# Nanobody design against Streptococcus Aquaporin Z

The target is a Streptococcus protein annotated as Aquaporin Z, and the sequence used here may be just one domain of it.

Target sequence: MKEFLMEKIQTSQPYTNAELAWLLENIGHPVPAIRDELVYASFCHIFLEGLVTREQAQSLLQFSQETSPLSLESSTLK

The site is mostly helical, with a few loop residues, and mixes hydrophobic side chains with polar and charged ones. The binder is a 126-residue nanobody that meets it with all three CDR loops and part of the framework.

Starting binder: QVQLVESGGGLVQAGGSLRLSCAASGRTDSIIFVGWFRQAPGKEREIVGAIFWRLGFAYYADSVRGRVTISRDYAQNTVYLQMNSLKPEDTAVYYCAAFIVDEDGPPAPRDGWVYWGQGTQVTVSS

Backbone model:
């Protein structure tokens, strides 16, 4: 999955639910090259190029609301 | 249903710094990204960068890499664009925009940049 997604950033192909799930699972990855250069770069690529459906975008919004520091107690914001 | 107001534009000398603000109001719960865009006279509007509204990570265009920082104050619904080492080529009207997902949004996600501010002028003199 990782190597496939590294190549996919160079394309304008739509993302599948499995690919999005992998990106979401790796937002907190300890390796900066995966977290920042693959996961964050992939999300920016997706939204700049519109490579997800409206339903997928709604799912990403819900995920951000459930995992956002603002949806958690303030002791986790540091 | 989201209103965006930019501020902080002005005249600055080359090599200087400027901080733009984008205050959001209304139904901000639908926002996925807040983006900064710019348009120089006679040119197409281009992205400067964007921040994931709730998660806080940011993306920057190559043209401004290493010179700008996007941050947010979630409690005040405000996004900032800190620009350093400004060049005359950075002269443009700067817009903030909200990428939203709701029933009123367009069917294609690329068109999700629905709400825009009126813009703030940045002029960089040599």
């Amino acid at each position: 999955m990782k190597e496939f997604l590294m190549e996919k950033i160079q394309t304008s192909q739509p993302y599948t639910n499995a690919e999005l799930a992998w990106l979401l699972e790796n937002i907190g990855h300890p390796v900066p090259a995966i977290r920042d250069e693959l996961v964050y770069a992939s999300f920016c690529h997706i939204f700049l190029e519109g490579l997800v459906t409206r339903e997928q975008a709604q799912s990403l919004l819900q995920f951000s609301q459930e995992t956002s520091p603002l949806s958690l107690e303030s002791s986790t914001l540091k | 249903q989201v209103q965006l107001v930019e501020s902080g534009g002005g005249l600055v000398q080359a090599g200087g710094s400027l901080r733009l603000s984008c205050a959001a109001s209304g139904r901000t719960d639908s926002i996925i990204f807040v983006g900064w865009f710019r348009q120089a006279p006679g040119k197409e509007r281009e992205i400067v960068g964007a921040i994931f509204w709730r998660l806080g990570f940011a993306y920057y265009a190559d043209s401004v890499r290493g010179r700008v920082t996007i941050s947010r104050d979630y409690a005040q619904n405000t996004v900032y664009l800190q620009m350093n080492s400004l060049k005359p080529e950075d002269t443009a009207v700067y817009y903030c925009a909200a990428f939203i997902v709701d029933e009123d949004g367009p069917p294609a996600p690329r068109d999700g940049w629905v709400y825009w501010g009126q813009g703030t002028q940045v002029t960089v003199s040599s």

Numbering is sequential along each chain, with no antibody scheme. All structures and outcomes here are computed predictions about the interface, not measurements. Each mutant is made from, and compared with, the current lead, which is initially the starting binder.

## 1. CDR3 position 110

The model says that R to P at position 110 leaves the interface with the target about as strong. The binder's arginine rests against target E49, while proline only grazes E49 and G50, and binder Y74 loses target L70. Neither lost contact appears to matter much. The replacement is not kept.

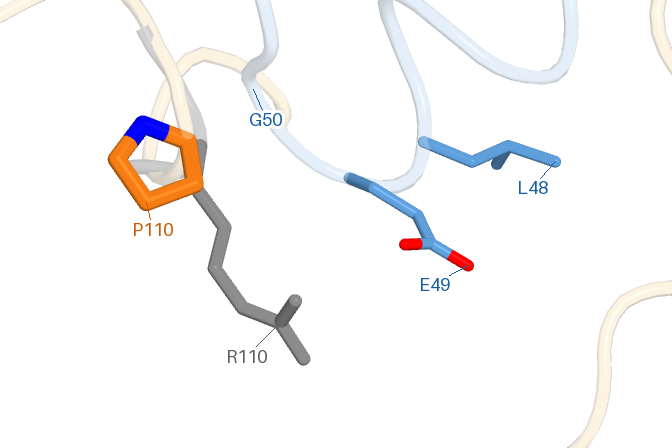
R to P at position 110, with the old side chain gray, the new one orange, and target L48, E49 and G50 blue. These views use one predicted model apiece and draw its polar contacts as dashes; some don't hold up in repeat predictions, and the text doesn't count them.

## 2. CDR1 position 32

The predicted verdict on I to W at position 32 is reduced binding. The isoleucine sits against target F47 and L61, whereas the tryptophan mutant cannot be placed on the target reliably. The indole may be too bulky for this hydrophobic spot. Isoleucine stays.

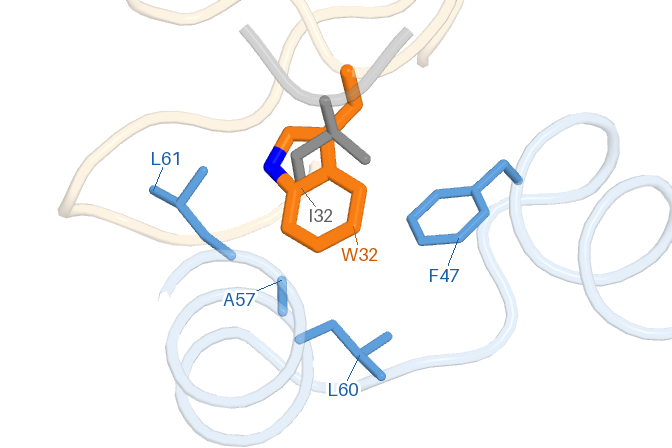
I to W at position 32, beside target F47, A57, L60 and L61.

## 3. CDR1 position 33

Upon changing F to M at position 33, the complex is predicted to form more readily. Both side chains contact target F47, so the gains lie elsewhere: binder F37 reaches target L48, binder F52 meets target F47, and binder E103 makes a backbone hydrogen bond to target R54. Flexible methionine may let the surfaces settle together better than a rigid ring does. This mutant becomes the current lead.

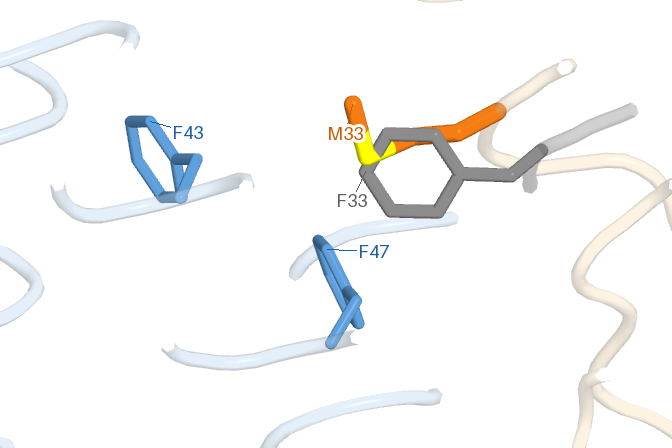
F to M at position 33, beside target F43 and F47.

## 4. CDR3 position 110

In models of the complex, the mutant with R to P at position 110, now alongside M33, binds about as favorably as the current lead. Arginine's contact with target E49 again gives way to a light brush with E49 and G50, suggesting that the positive charge adds little. The lead is unchanged.

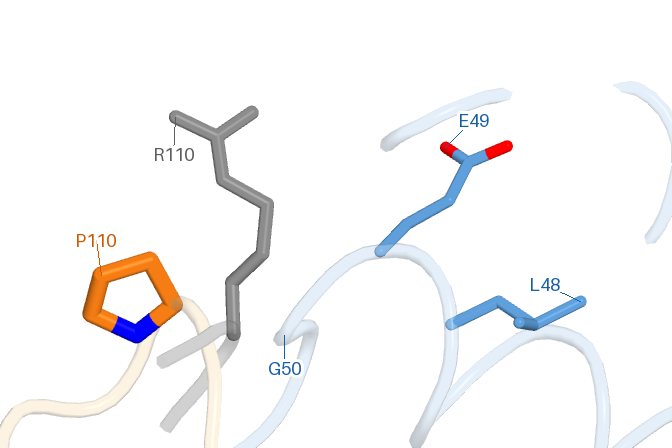
R to P at position 110, near target L48, E49 and G50.

## 5. CDR2 position 54

The mutant with R to N at position 54 is expected to bind the target better. Asparagine keeps arginine's contacts with target S64 and Q65, and adds a hydrogen bond to S64 and a backbone hydrogen bond to target S68, although binder L55 loses target F63. A compact amide seems to suit this polar patch. This mutant becomes the current lead.

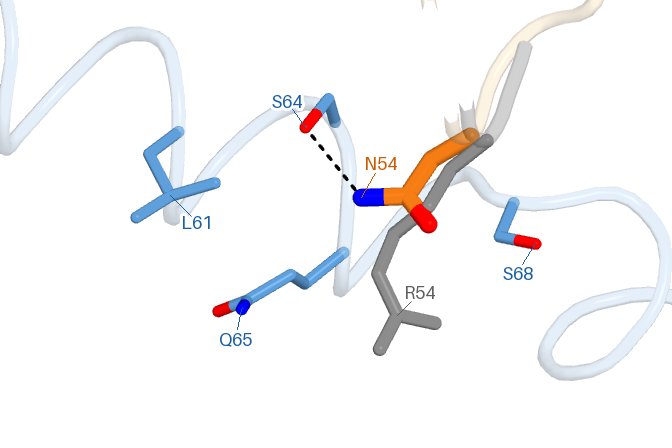
R to N at position 54, beside target L61, S64, Q65 and S68.

## 6. Positions 30, 52, 58 and 109

This mutant combines S to D at position 30, F to M at 52, A to P at 58 and P to R at 109, and the model says it greatly weakens the interface.

Binder F52 lies against target F43 and F47, while methionine only skims F43 and C44. Binder P109 rests on target G50, V52 and T53, while arginine merely grazes F47, L48 and G50. Position 30 stays marginal, and position 58 loses its faint contact with target Y40. The hydrogen bond from binder W113 to the target F47 backbone also disappears. Lost packing is a plausible cause, but no single replacement can be blamed. None is kept.

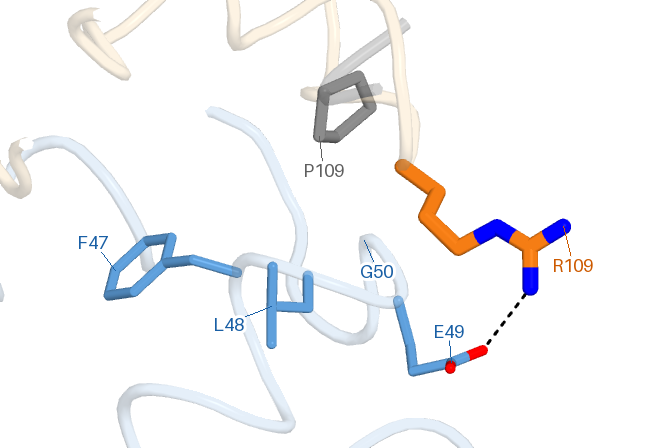
P to R at position 109, with the old binder laid onto the new pose, near target F47, L48, E49 and G50.

## 7. Positions 29, 32, 102 and 105

For D to S at position 29, I to L at 32, D to E at 102 and G to Y at 105 together, the predicted verdict is improved binding.

Binder L32 keeps target F47 and L61 and trades A57 for L60. Binder S29 retains the backbone hydrogen bond to target Q65. Position 102 loses its backbone hydrogen bond to target R54, which position 105 only brushes before and after. Elsewhere, binder L55, Y59 and Y60 gain target F63, F43 and Y40 respectively, while binder N54 loses its hydrogen bonds and binder F57 leaves target Y40.

Broader hydrophobic contact may outweigh those losses, though the credit belongs to the set. All four replacements enter the current lead.

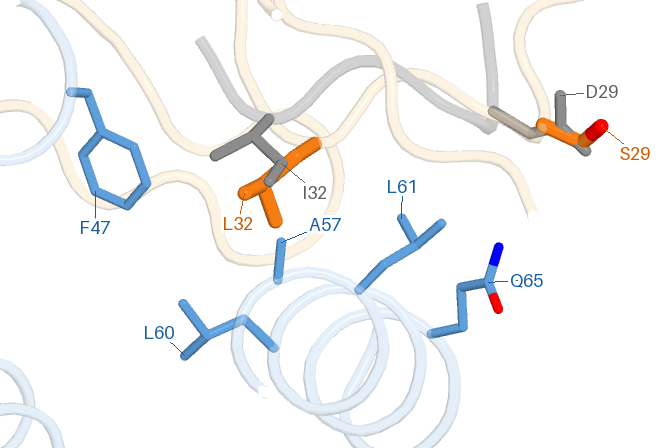
I to L at position 32 and D to S at 29, with target F47, A57, L60, L61 and Q65.

## 8. CDR1 position 33

Upon changing M to F at position 33, the complex is predicted to form far less readily. Either residue contacts target F47, but binder L55, Y59 and Y60 lose their new contacts with target F63, F43 and Y40. As in mutant 3, this position seems to influence how the rest of the binder sits. Methionine stays.

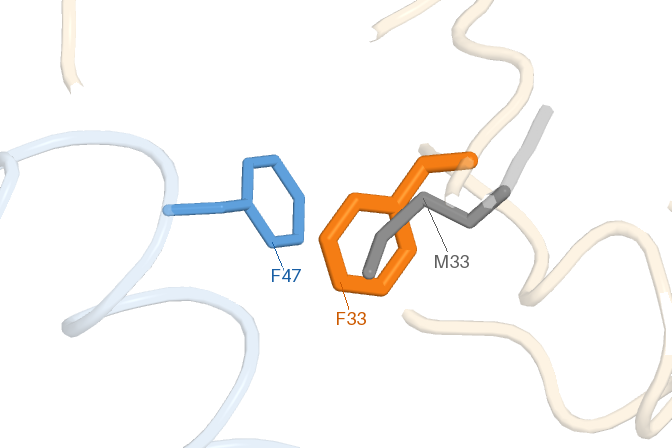
M to F at position 33, beside target F47.

## 9. Positions 52, 58, 109 and 113

In models of the complex, the mutant with F to V at position 52, A to F at 58, P to W at 109 and W to V at 113 binds far less favorably than the current lead. In the lead, binder F52 contacts target L24 and F43, binder A58 grazes target I27 and Y40, binder P109 rests on target V52 and T53, and binder W113 hydrogen-bonds to the target F47 backbone. Valine cannot make that side-chain bond, but the mutant's placement is too uncertain to show which change matters. None is kept.

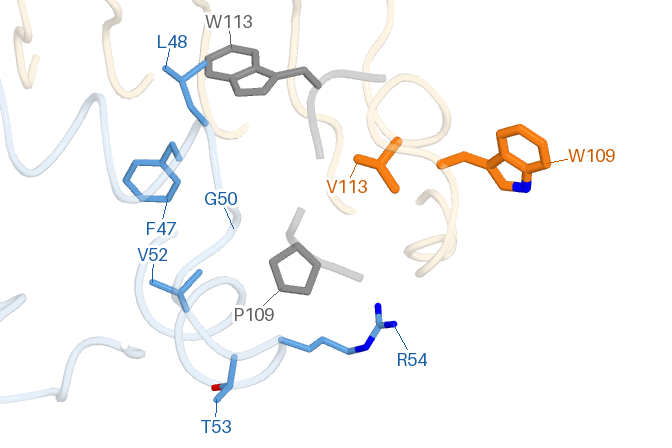
P to W at position 109 and W to V at 113, laid onto the earlier design's pose, near target F47, V52 and T53.

## 10. CDR2 position 54

The mutant with N to H at position 54 is expected to bind the target much worse. Histidine touches target S64 and Q65 just as asparagine does, so the local contacts do not explain the drop. Elsewhere, binder R65 loses its salt bridge with target E37, which may reflect a shift in the binder's seating. Asparagine stays.

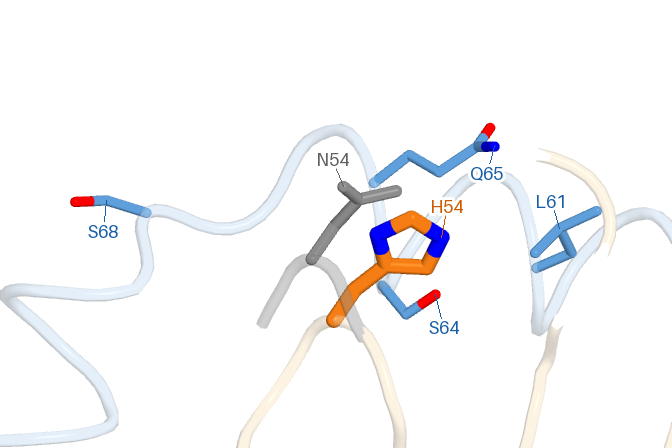
N to H at position 54, beside target L61, S64, Q65 and S68.

## 11. CDR2 position 52

The model says that F to V at position 52 greatly weakens the interface. The ring reaches target L24 and F43, while valine makes no lasting contact and is probably too short. Binder I47, L55 and Y59 also lose target C44, F63 and F43 respectively. Binder N54 regains its hydrogen bonds, evidently without compensating. The lead is unchanged.

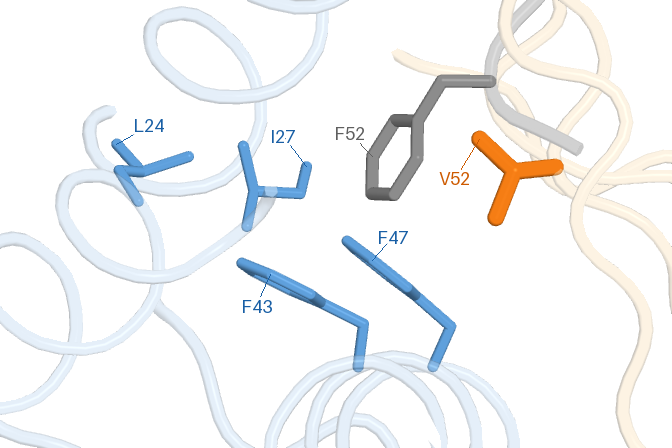
F to V at position 52, with target L24, I27, F43 and F47.

## 12. CDR3 position 99

The predicted verdict on F to L at position 99 is sharply reduced binding. Both residues contact target F47, but binder Y59, Y60 and R65 lose target F43, Y40 and D36 respectively. Ring-to-ring packing may hold the binder in a way that a smaller aliphatic side chain cannot. Phenylalanine stays.

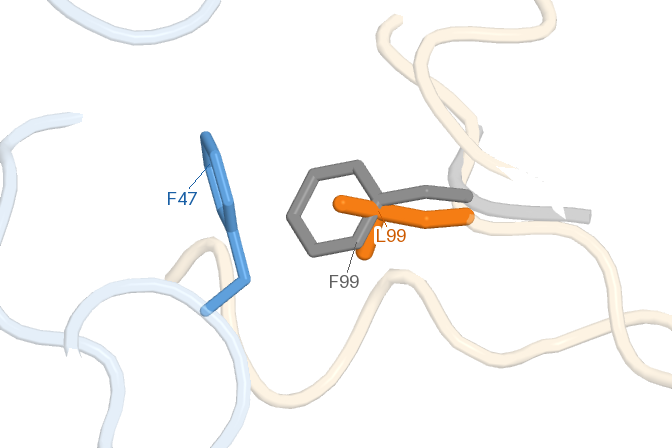
F to L at position 99, beside target F47.

## 13. CDR1 position 32

Upon changing L to A at position 32, the complex is predicted to form far less readily. Leucine spans target F47, L60 and L61, whereas alanine hardly reaches L61. Together with the tryptophan result, this suggests a space fitted to a medium-sized hydrophobic side chain. Leucine stays.

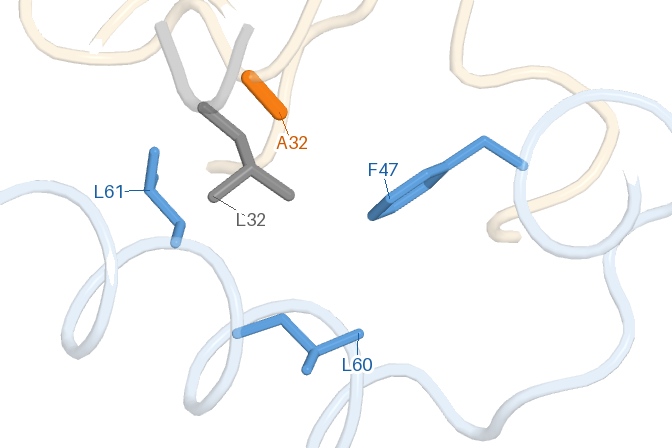
L to A at position 32, with target F47, L60 and L61.

## 14. CDR2 position 52

In models of the complex, the mutant with F to N at position 52 binds far less favorably than the current lead. It gives no dependable binding arrangement, so its contacts are unknown. A small polar amide is probably a poor substitute for a ring against hydrophobic target L24 and F43. The replacement is dropped.

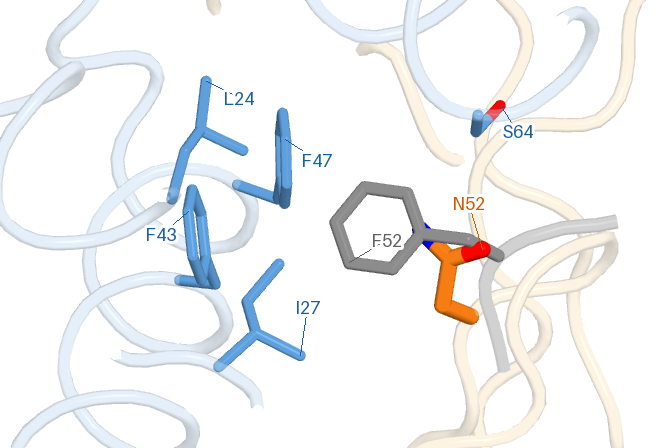
F to N at position 52, with target L24, I27, F43, F47 and S64.

## 15. CDR3 position 99

The mutant with F to A at position 99 is expected to bind the target much worse. Alanine loses the contact with target F47 and finds no stable alternative. Binder Y59 and Y60 again leave target F43 and Y40, as they do with leucine here, supporting the idea that the ring helps seat the binder. The lead is unchanged.

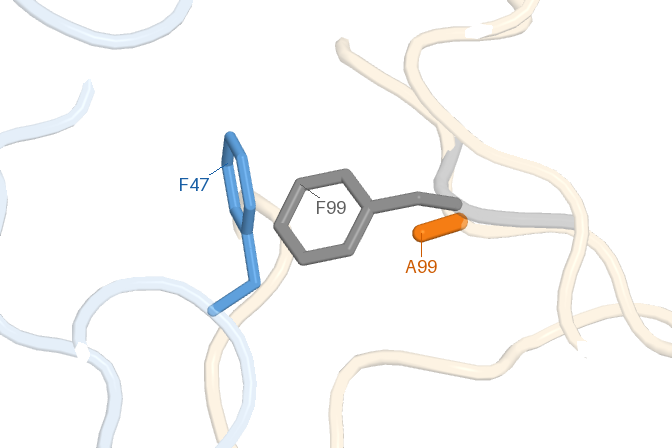
F to A at position 99, beside target F47.

## 16. CDR3 position 101

The model says that V to Y at position 101 greatly weakens the interface. Tyrosine keeps valine's contacts with target A57, Q58 and L61 and adds target R54. Contacts elsewhere rearrange: some appear, but binder I47, Y59 and Y60 lose target C44, F43 and Y40 respectively. The larger side chain may gain locally at the expense of the overall fit. Valine stays.

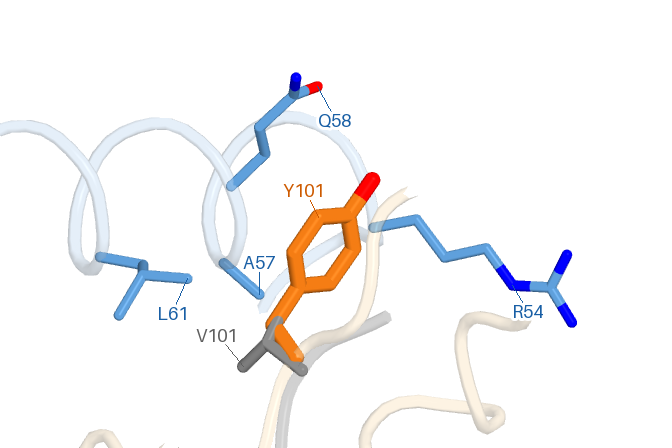
V to Y at position 101, with target R54, A57, Q58 and L61.

## 17. CDR2 position 59

The predicted verdict on Y to R at position 59 is sharply reduced binding. Tyrosine lies across target Y40, F43 and C44, while the arginine mutant cannot be positioned with confidence. A flexible, charged side chain probably suits this largely aromatic surface poorly. Tyrosine stays.

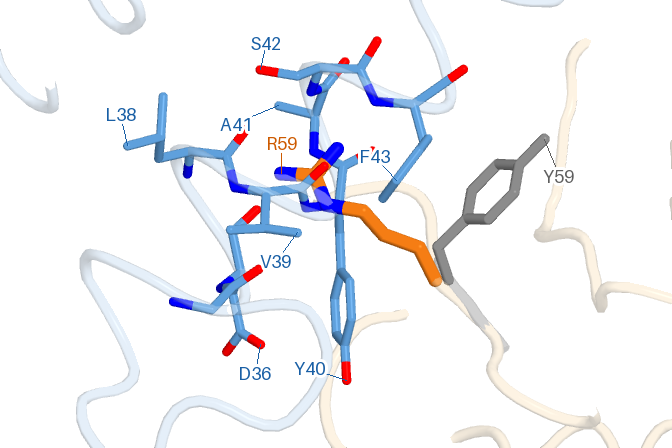
Y to R at position 59, laid onto the earlier design's pose, near target residues including D36, Y40 and F43.

## The best design

Mutant 7 is the best design overall. It carries D to S at position 29, I to L at 32, F to M at 33, R to N at 54, D to E at 102 and G to Y at 105. Its predicted binding is far better than the starting binder's, and confidence in its modelled interface is moderate.

Final binder: QVQLVESGGGLVQAGGSLRLSCAASGRTSSILMVGWFRQAPGKEREIVGAIFWNLGFAYYADSVRGRVTISRDYAQNTVYLQMNSLKPEDTAVYYCAAFIVEEDYPPAPRDGWVYWGQGTQVTVSS

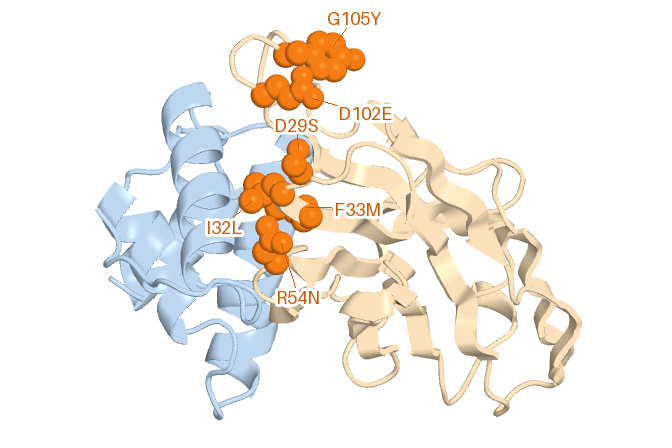
The final complex, with the target pale blue, the binder pale orange and side chains that differ from the start as orange spheres.

## What this target wants from a binder

The predictions favor a closely fitted hydrophobic cluster around target F47. On the binder, that means a medium aliphatic side chain such as leucine at 32, methionine over phenylalanine at 33, and phenylalanine at 99. Nearby, compact valine at 101 is preferred to tyrosine.

Around target F43, they favor aromatic rings at binder positions 52 and 59. Beside target S64 and Q65, asparagine at binder position 54 does better than arginine or histidine. Binder P109, W113 and R65 also contact the target, but their contributions are not tested individually. Position 110 tolerates proline without benefit.

The predictions argue against shrinking the side chains at 32, 52 or 99, putting large rings at 32 or 101, and exchanging the rings at 52 or 59 for polar or charged groups. An added contact is a poor guide by itself: the hydrogen bond from binder N54 to target S64 is absent from the best design and returns in several mutants with far worse predicted binding. Keeping the broad packing across target Y40, F43 and F47 appears to matter more.